Student: The target is the anti-ECF sigma factor ChrR from Reinekea: MFKRIAVHDLLDLEKTLKQRRWQELRPRVHVSYFYRENDDGMSAALLHYEADARVAAHEHIGYENIFILHGSQQDANGIYKKGSLLIHSKDTIHDVYSKDGCLALAIWQNPVQFI

The starting nanobody is: QVQLVETGGGLVQTGGSLRLSCKASGRTSSIFANGWFRQAPGKERDFVAKISVVTGSTTYADSVKGRFTISRDNASNMVYLLMNNLKPEDTAVYYCAATNDFFRPGRNEEDYDYWGQGTQVTVSS

Here is the predicted structure of the unmutated complex.
């Protein structure tokens, strides 16, 4: 499908957000894929949380890497601000809350499974 | 700065329809969401509808769900509010609003940075 993807200026909110296509993942939470390998494969995407957005408890079937580009999000283990890298190993479960909103880069080994 | 101008208000009978328009000008590339609010005489300015410039996602006040539709033409920076099945309770000055903040929910006045002058909608019995 593709040989190489280069994405420039991810920290430029206006450019990044307005040039991408977004789909709803949950209320107040949207995703924009850079690539998506079939229904159960690897993907990379941007995640956007509106303020007060919540993602219900979900299980990581594979590794999840989350880099916070703007704003913050939190789970039971802490609050993660811009510049934070979160790595969740498979077979872990958490929910996510973003009080003030968040834009993150997500790299999933496999799609997460909502409980 | 961003300037917003509403048009399309007027007098309409109960059960009728009306479409409001809002044109944005100035530094419009910074707009991430548009909203409509309304204010009846002696009342606070109330949320009506919001649309995201980026995702197209919409939110409505419970009192207008199923009757009102917000939409946006990104190319022209026009925002619309189609109001169907109008009731006397919908009588108010309607305000167009815009915000530079991609993260705010957009349901409260405080979420919006720019406001139009308002347009009167009157629904007669």

Tutor: Every structure and binding effect here is computed rather than measured.

Student: Numbering each chain sequentially, binder P105 lies in CDR3, its contacts unknown because the starting design has no reliable pose. Is predicted binding worse or better with P105H?

Tutor: Far better, so this variant becomes the parent sequence. H105 rests against target E50, and its polar ring probably suits that acidic neighbour better than proline does.

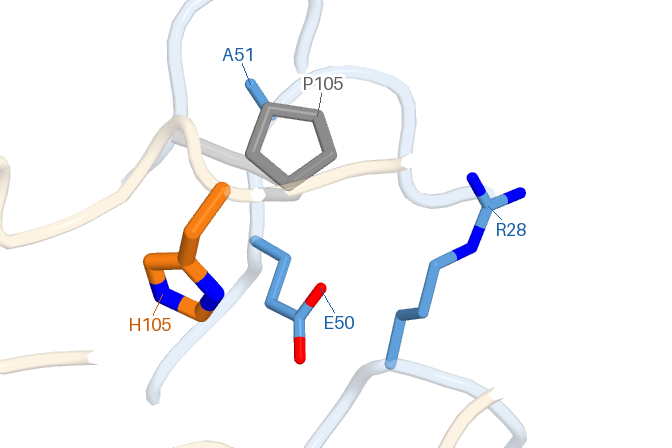
P105H near target R28, E50 and A51, with the old side chain gray, the new orange and target residues blue. Each close-up shows one of several predicted models, with close polar atoms joined by dashes; a bond that most other predictions lack is treated as absent in the text.

Student: In CDR3, F103 nestles among target L13, H48, G101, C102 and L103, while R104 forms salt bridges with target D52 and D100. I need a binder at least as good as the parent sequence. Does F103L with R104I clear that bar?

Tutor: No, it is predicted to fall short. Leucine loses target L13 and L103, and isoleucine cannot form salt bridges. Either loss could matter.

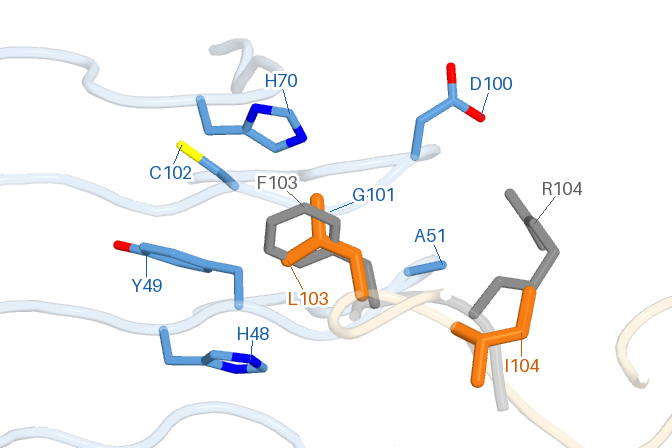
F103L and R104I near target H48, A51 and D100.

Student: In CDR2, T55 contacts target W22 and H30, and S57 grazes target H30 and E50. Would T55N and S57N, with F103W and R104Y, be considered affinity-maturing?

Tutor: No, they sharply erode predicted affinity. No reliable pose remains. Larger rings may crowd the site, but no single mutation can be blamed.

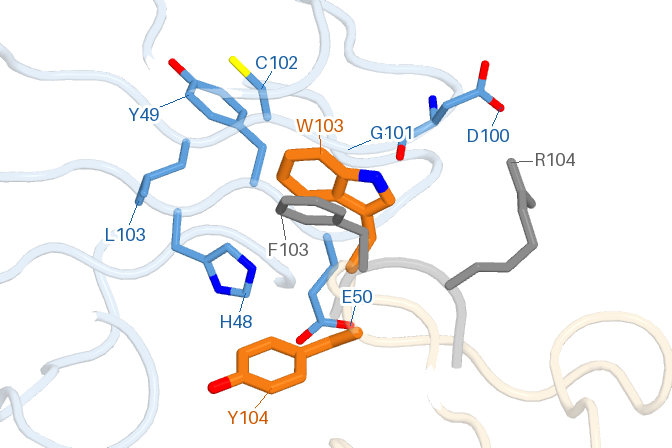
F103W and R104Y near target H48, E50 and D100.

Student: V53 in CDR2 has no stable contact. F102 in CDR3 lies against target L13, E14 and L17, its backbone hydrogen-bonded to target H48. What's the binding outcome of V53L with F102G?

Tutor: A predicted improvement, and both enter the parent sequence. L53 brushes target K18, whose backbone partner on the binder shifts from S29 to I31. G102 keeps the bond to target H48, so the ring seems dispensable, and glycine may let the loop settle.

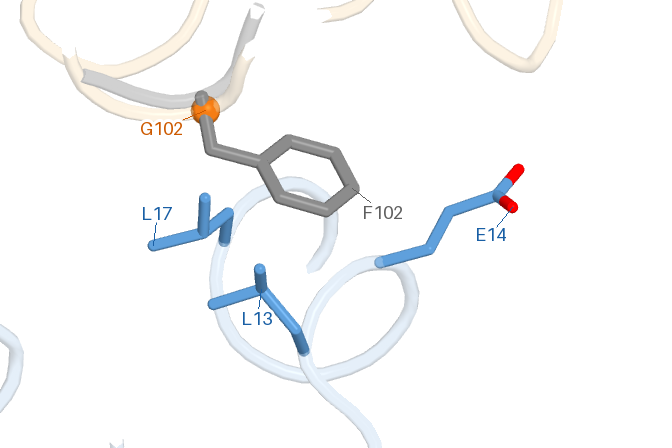
F102G near target L13, E14 and L17.

Student: Binder F103 keeps its pocket, now also touching target H70. Rate F103L alone as a modification.

Tutor: Very harmful to predicted binding. The model no longer places the binder reliably, suggesting that leucine cannot fill this largely hydrophobic pocket as the flat ring does.

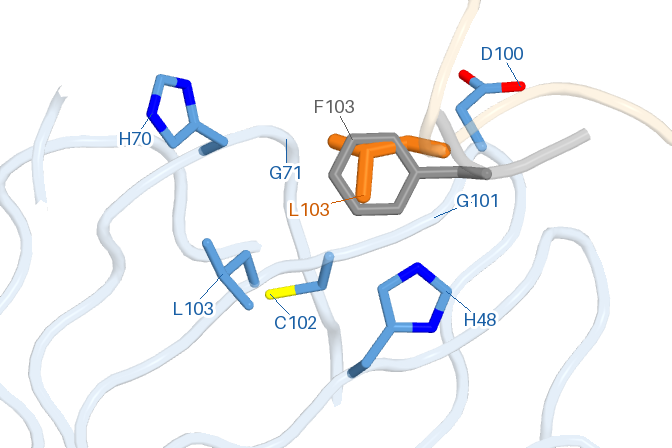
F103L near target H48, H70 and L103.

Student: Besides its salt bridges, binder R104 touches target A51 and hydrogen-bonds to the backbone of target K99. Is binding worse or better with R104K?

Tutor: Neither; predicted binding is about unchanged, and the parent sequence stays. Lysine keeps only the A51 contact, while binder S29 regains its bond to target K18. Arginine's salt bridges apparently add little, perhaps because water competes for those charges.

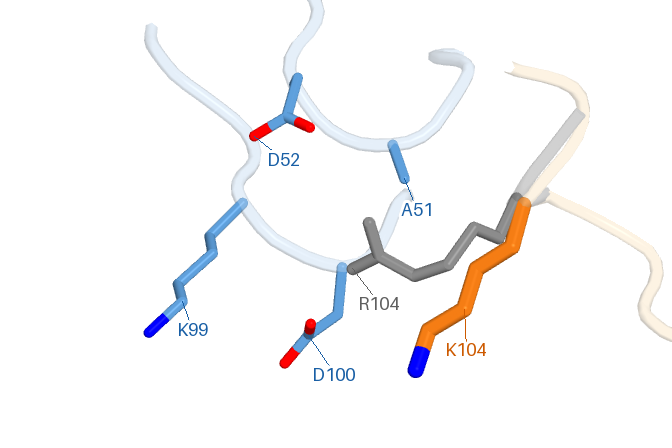
R104K near target A51, D52, K99 and D100.

Student: In CDR2, K50 forms a salt bridge with target E50, and V54 sits against target L17, W22 and H48. Does K50S with V54N at least match the parent sequence?

Tutor: No, its predicted binding falls short. Serine loses the bridge, asparagine keeps only target L17, and binder R104 lets go of target D52 and K99. A polar amide probably suits that hydrophobic patch poorly, though either mutation could be responsible.

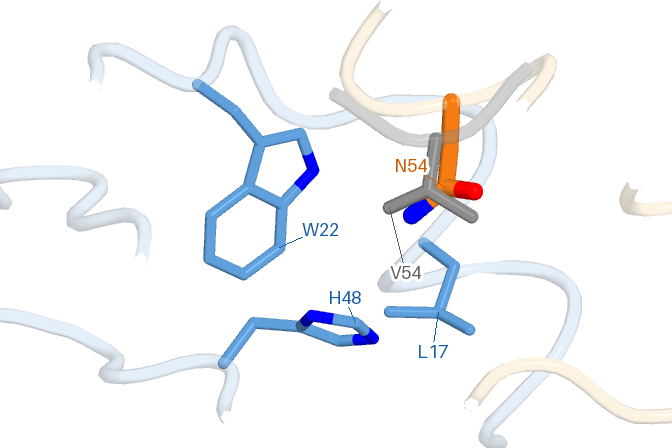
V54N near target L17, W22 and H48.

Student: G56 in CDR2 and D101 in CDR3 lack stable contacts, binder S57 grazes target H30, and R104 has its salt bridges. Would G56K, S57T, D101N and R104K together mature affinity?

Tutor: Yes, predicted affinity matures, and this becomes the parent sequence. K56 brushes target K18, K104 brushes target E50, and T57 and N101 make no lasting contact. Binder H105 gains contact with target R28 and a hydrogen bond to target E50, which loses its bridge to binder K50. A better-seated histidine may explain the gain, but no mutation can be credited alone.

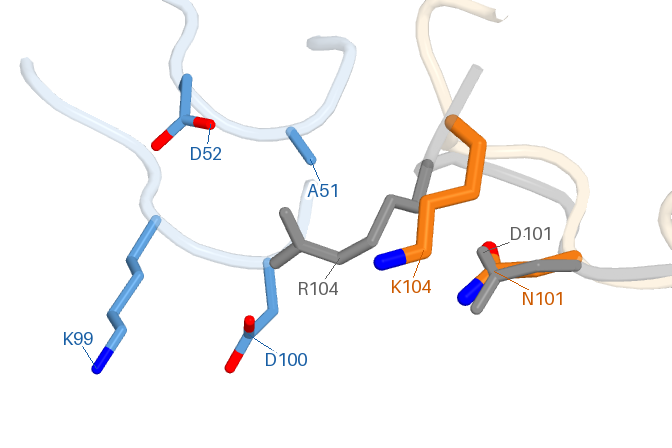
R104K and D101N near target A51, D52, K99 and D100.

Student: S29 in CDR1 bonds through its backbone to target K18, and binder K50 now only grazes target E50. With F103 and H105 seated as described, what's the binding outcome of S29A, K50R, F103W and H105Y?

Tutor: A large predicted reduction. A29 keeps the backbone bond, R50 bridges to target E50, and W103 adds target L17 and H70. However, Y105 loses target R28 and the E50 hydrogen bond. That loss, or strain from tryptophan's bulk, may outweigh the added contacts.

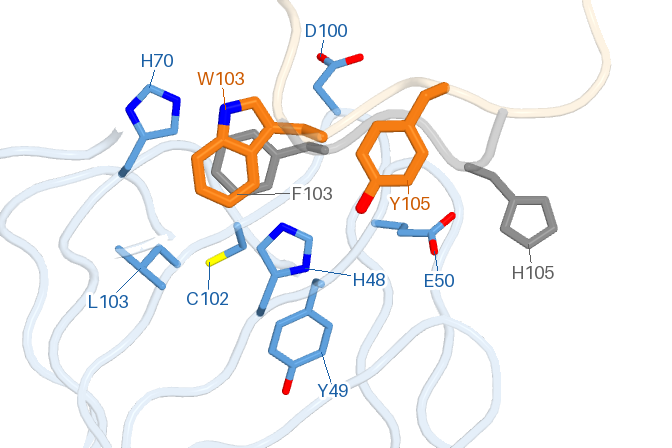
F103W and H105Y near target H48, E50 and H70.

Student: Binder L53 and K56 skim target K18, T99 in CDR3 has no stable contact, and H105 holds target R28 and E50. Rate L53G, K56G, T99S and H105P together.

Tutor: Very harmful, the predictions say. G53, G56 and S99 make no lasting contact, and P105 meets only target A51. Losing histidine is a plausible cause, given its earlier benefit alone.

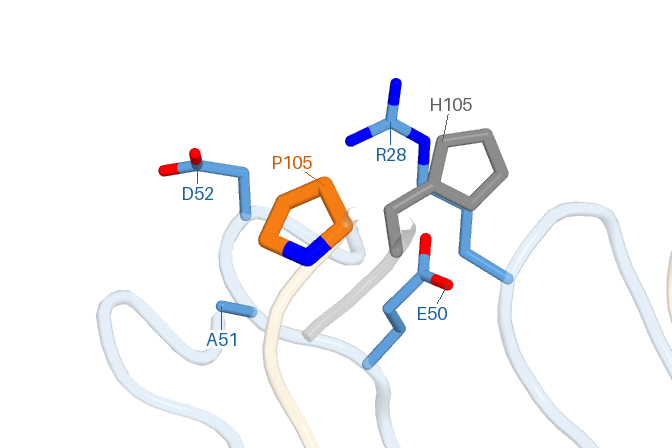
H105P near target R28, E50 and A51.

Student: N108 and E109 in CDR3 have no stable target contacts. Is binding worse or better with N108K and E109P?

Tutor: Far worse, as modelled. Neither new residue engages the target, yet binder H105 loses its hold on target R28 and E50. Proline restricts the backbone and may reshape the loop from a distance.

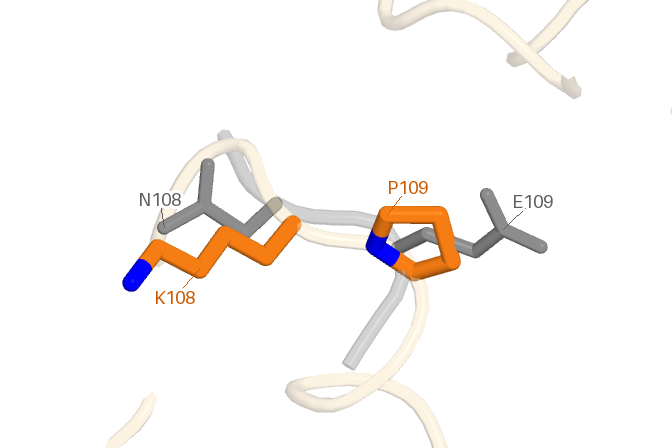
N108K and E109P, with no target residue close enough to draw.

Student: Binder T99 and N108 both lack stable contacts. Does T99S with N108K clear the bar set by the parent sequence?

Tutor: Yes, it roughly matches it in the predictions, but is not carried forward. Neither new residue engages the target, though binder F103 adds target L17. Lysine seems tolerated here, which casts suspicion on the previous variant's proline.

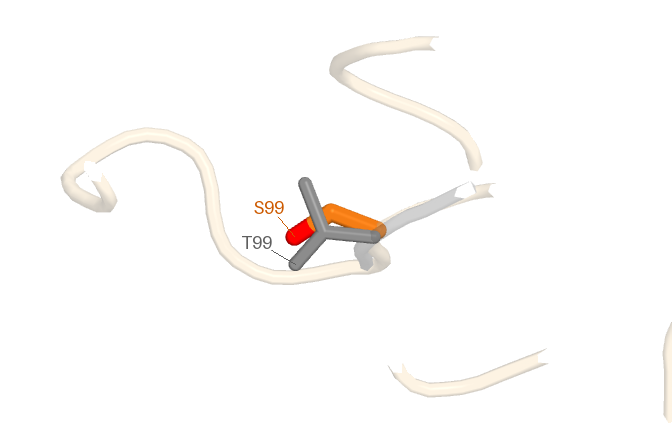
T99S, with no target residue close enough to draw.

Student: F32 in CDR1 lies against target E14, L17 and K18, and binder F103 fills its pocket. Would F32W with F103G be affinity-maturing?

Tutor: No, predicted affinity erodes severely, and no dependable pose emerges. Glycine would leave the pocket empty, a likely cause, although tryptophan may contribute.

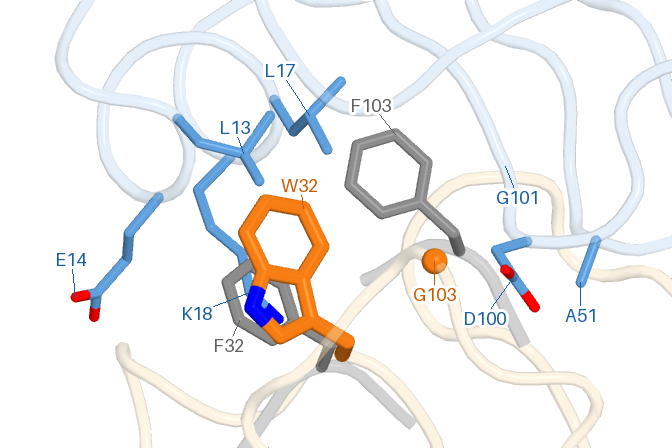
F103G and F32W near target L13, E14, L17 and K18.

Student: Binder V54 touches target L17 and W22, K56 skims target K18, and both phenylalanines sit as before. What's the binding outcome of F32Q, V54L, K56Q and F103W?

Tutor: A large predicted reduction, with no trustworthy pose. Disturbing several hydrophobic contacts together probably removes too much support.

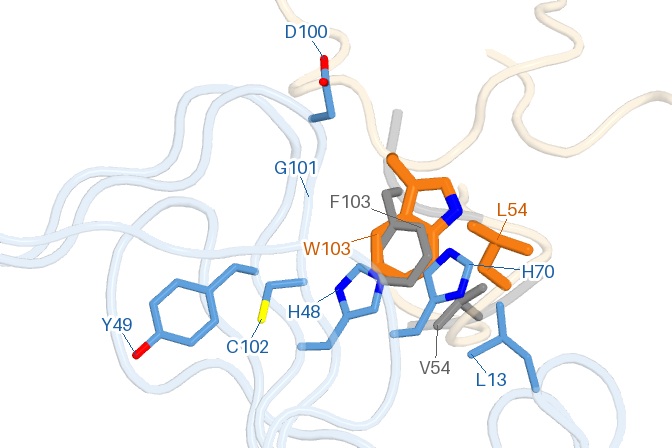
F103W and V54L near target L13, H48 and H70.

Student: Binder E109 still has no stable contact. Rate E109P alone.

Tutor: Harmful, most likely, though the predicted loss is smaller than with N108K alongside. Proline makes no lasting contact, and binder H105 loses target R28. Gains elsewhere, including a bridge from binder K50 to target E50, do not compensate. This again suggests a distorted loop.

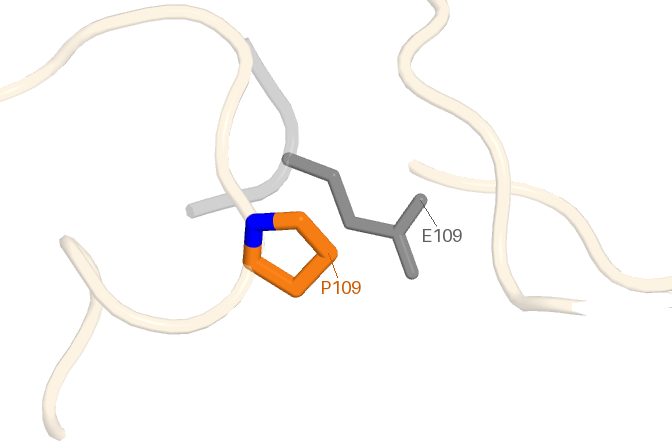
E109P, with no target residue close enough to draw.

Student: Binder L53 grazes target K18, and F103 occupies its pocket. Is binding worse or better with L53R and F103Y?

Tutor: Far worse in the predictions, leaving no reliable pose. The pocket may not accommodate tyrosine's hydroxyl, or arginine may repel target K18.

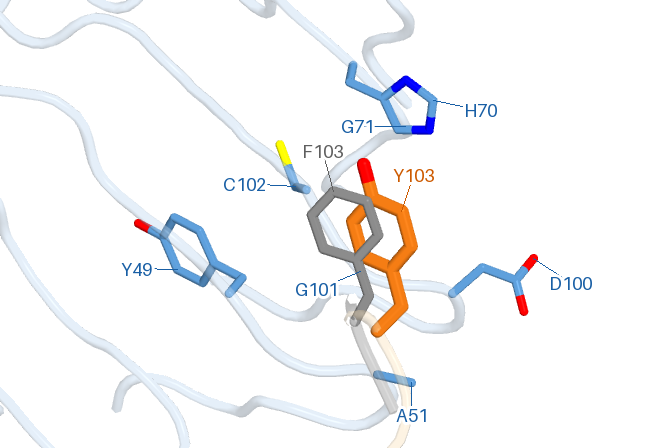
F103Y laid onto the parent sequence's pose, near target A51, H70 and G101.

Student: Binder S29 bonds to target K18, and F32 covers target E14, L17 and K18. Is S29N with F32S at least as good as the parent sequence?

Tutor: No, it is predicted to fall short. N29 keeps the backbone bond, but S32 only brushes target K18. Serine is probably too small to cover that helix.

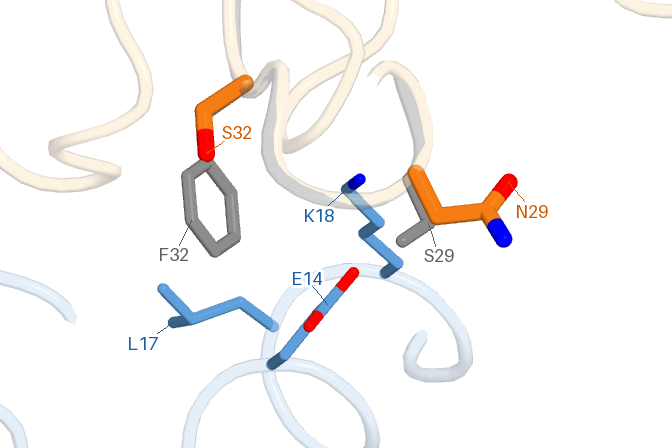
F32S and S29N near target E14, L17 and K18.

Student: Which design comes out best overall?

Tutor: The one carrying V53L, G56K, S57T, D101N, F102G, R104K and P105H. It has a confidently modelled interface and is predicted to bind far better than the start: QVQLVETGGGLVQTGGSLRLSCKASGRTSSIFANGWFRQAPGKERDFVAKISLVTKTTTYADSVKGRFTISRDNASNMVYLLMNNLKPEDTAVYYCAATNNGFKHGRNEEDYDYWGQGTQVTVSS

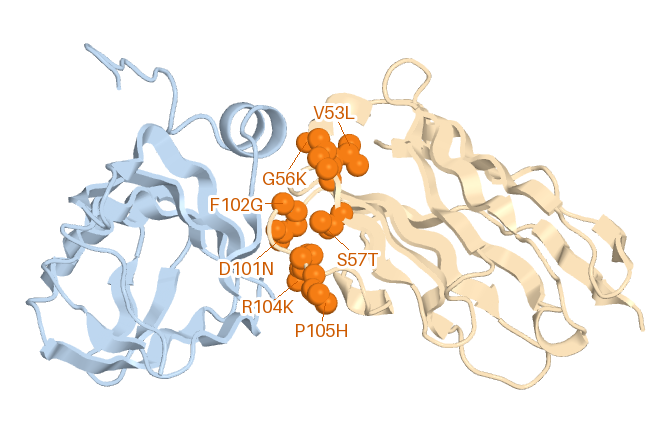
The final complex, with the target pale blue, the binder pale orange and side chains that differ from the start as orange spheres.

Student: What does this target want from a binder?

Tutor: The predictions favor two CDR3 anchors. F103 fills the pocket of target L13, H48, G101, C102 and L103, and bonds backbone to backbone with target A51. H105 lies against target R28 and hydrogen-bonds to target E50.

Around them, the favored design has aromatic F32 on the target helix bearing E14, L17 and K18, small hydrophobic V54 against target L17 and W22, and T55 on target H30. Binder S29 and I31 bond to target K18, and G102 to target H48, all through their backbones. Binder position 104 accepts arginine or lysine.

The predictions argue against replacing binder F103, since every variant doing so fares worse, and against proline at binder positions 105 and 109. Polar replacements at binder positions 32 and 54 also look unfavorable, though that evidence comes only from combined mutations.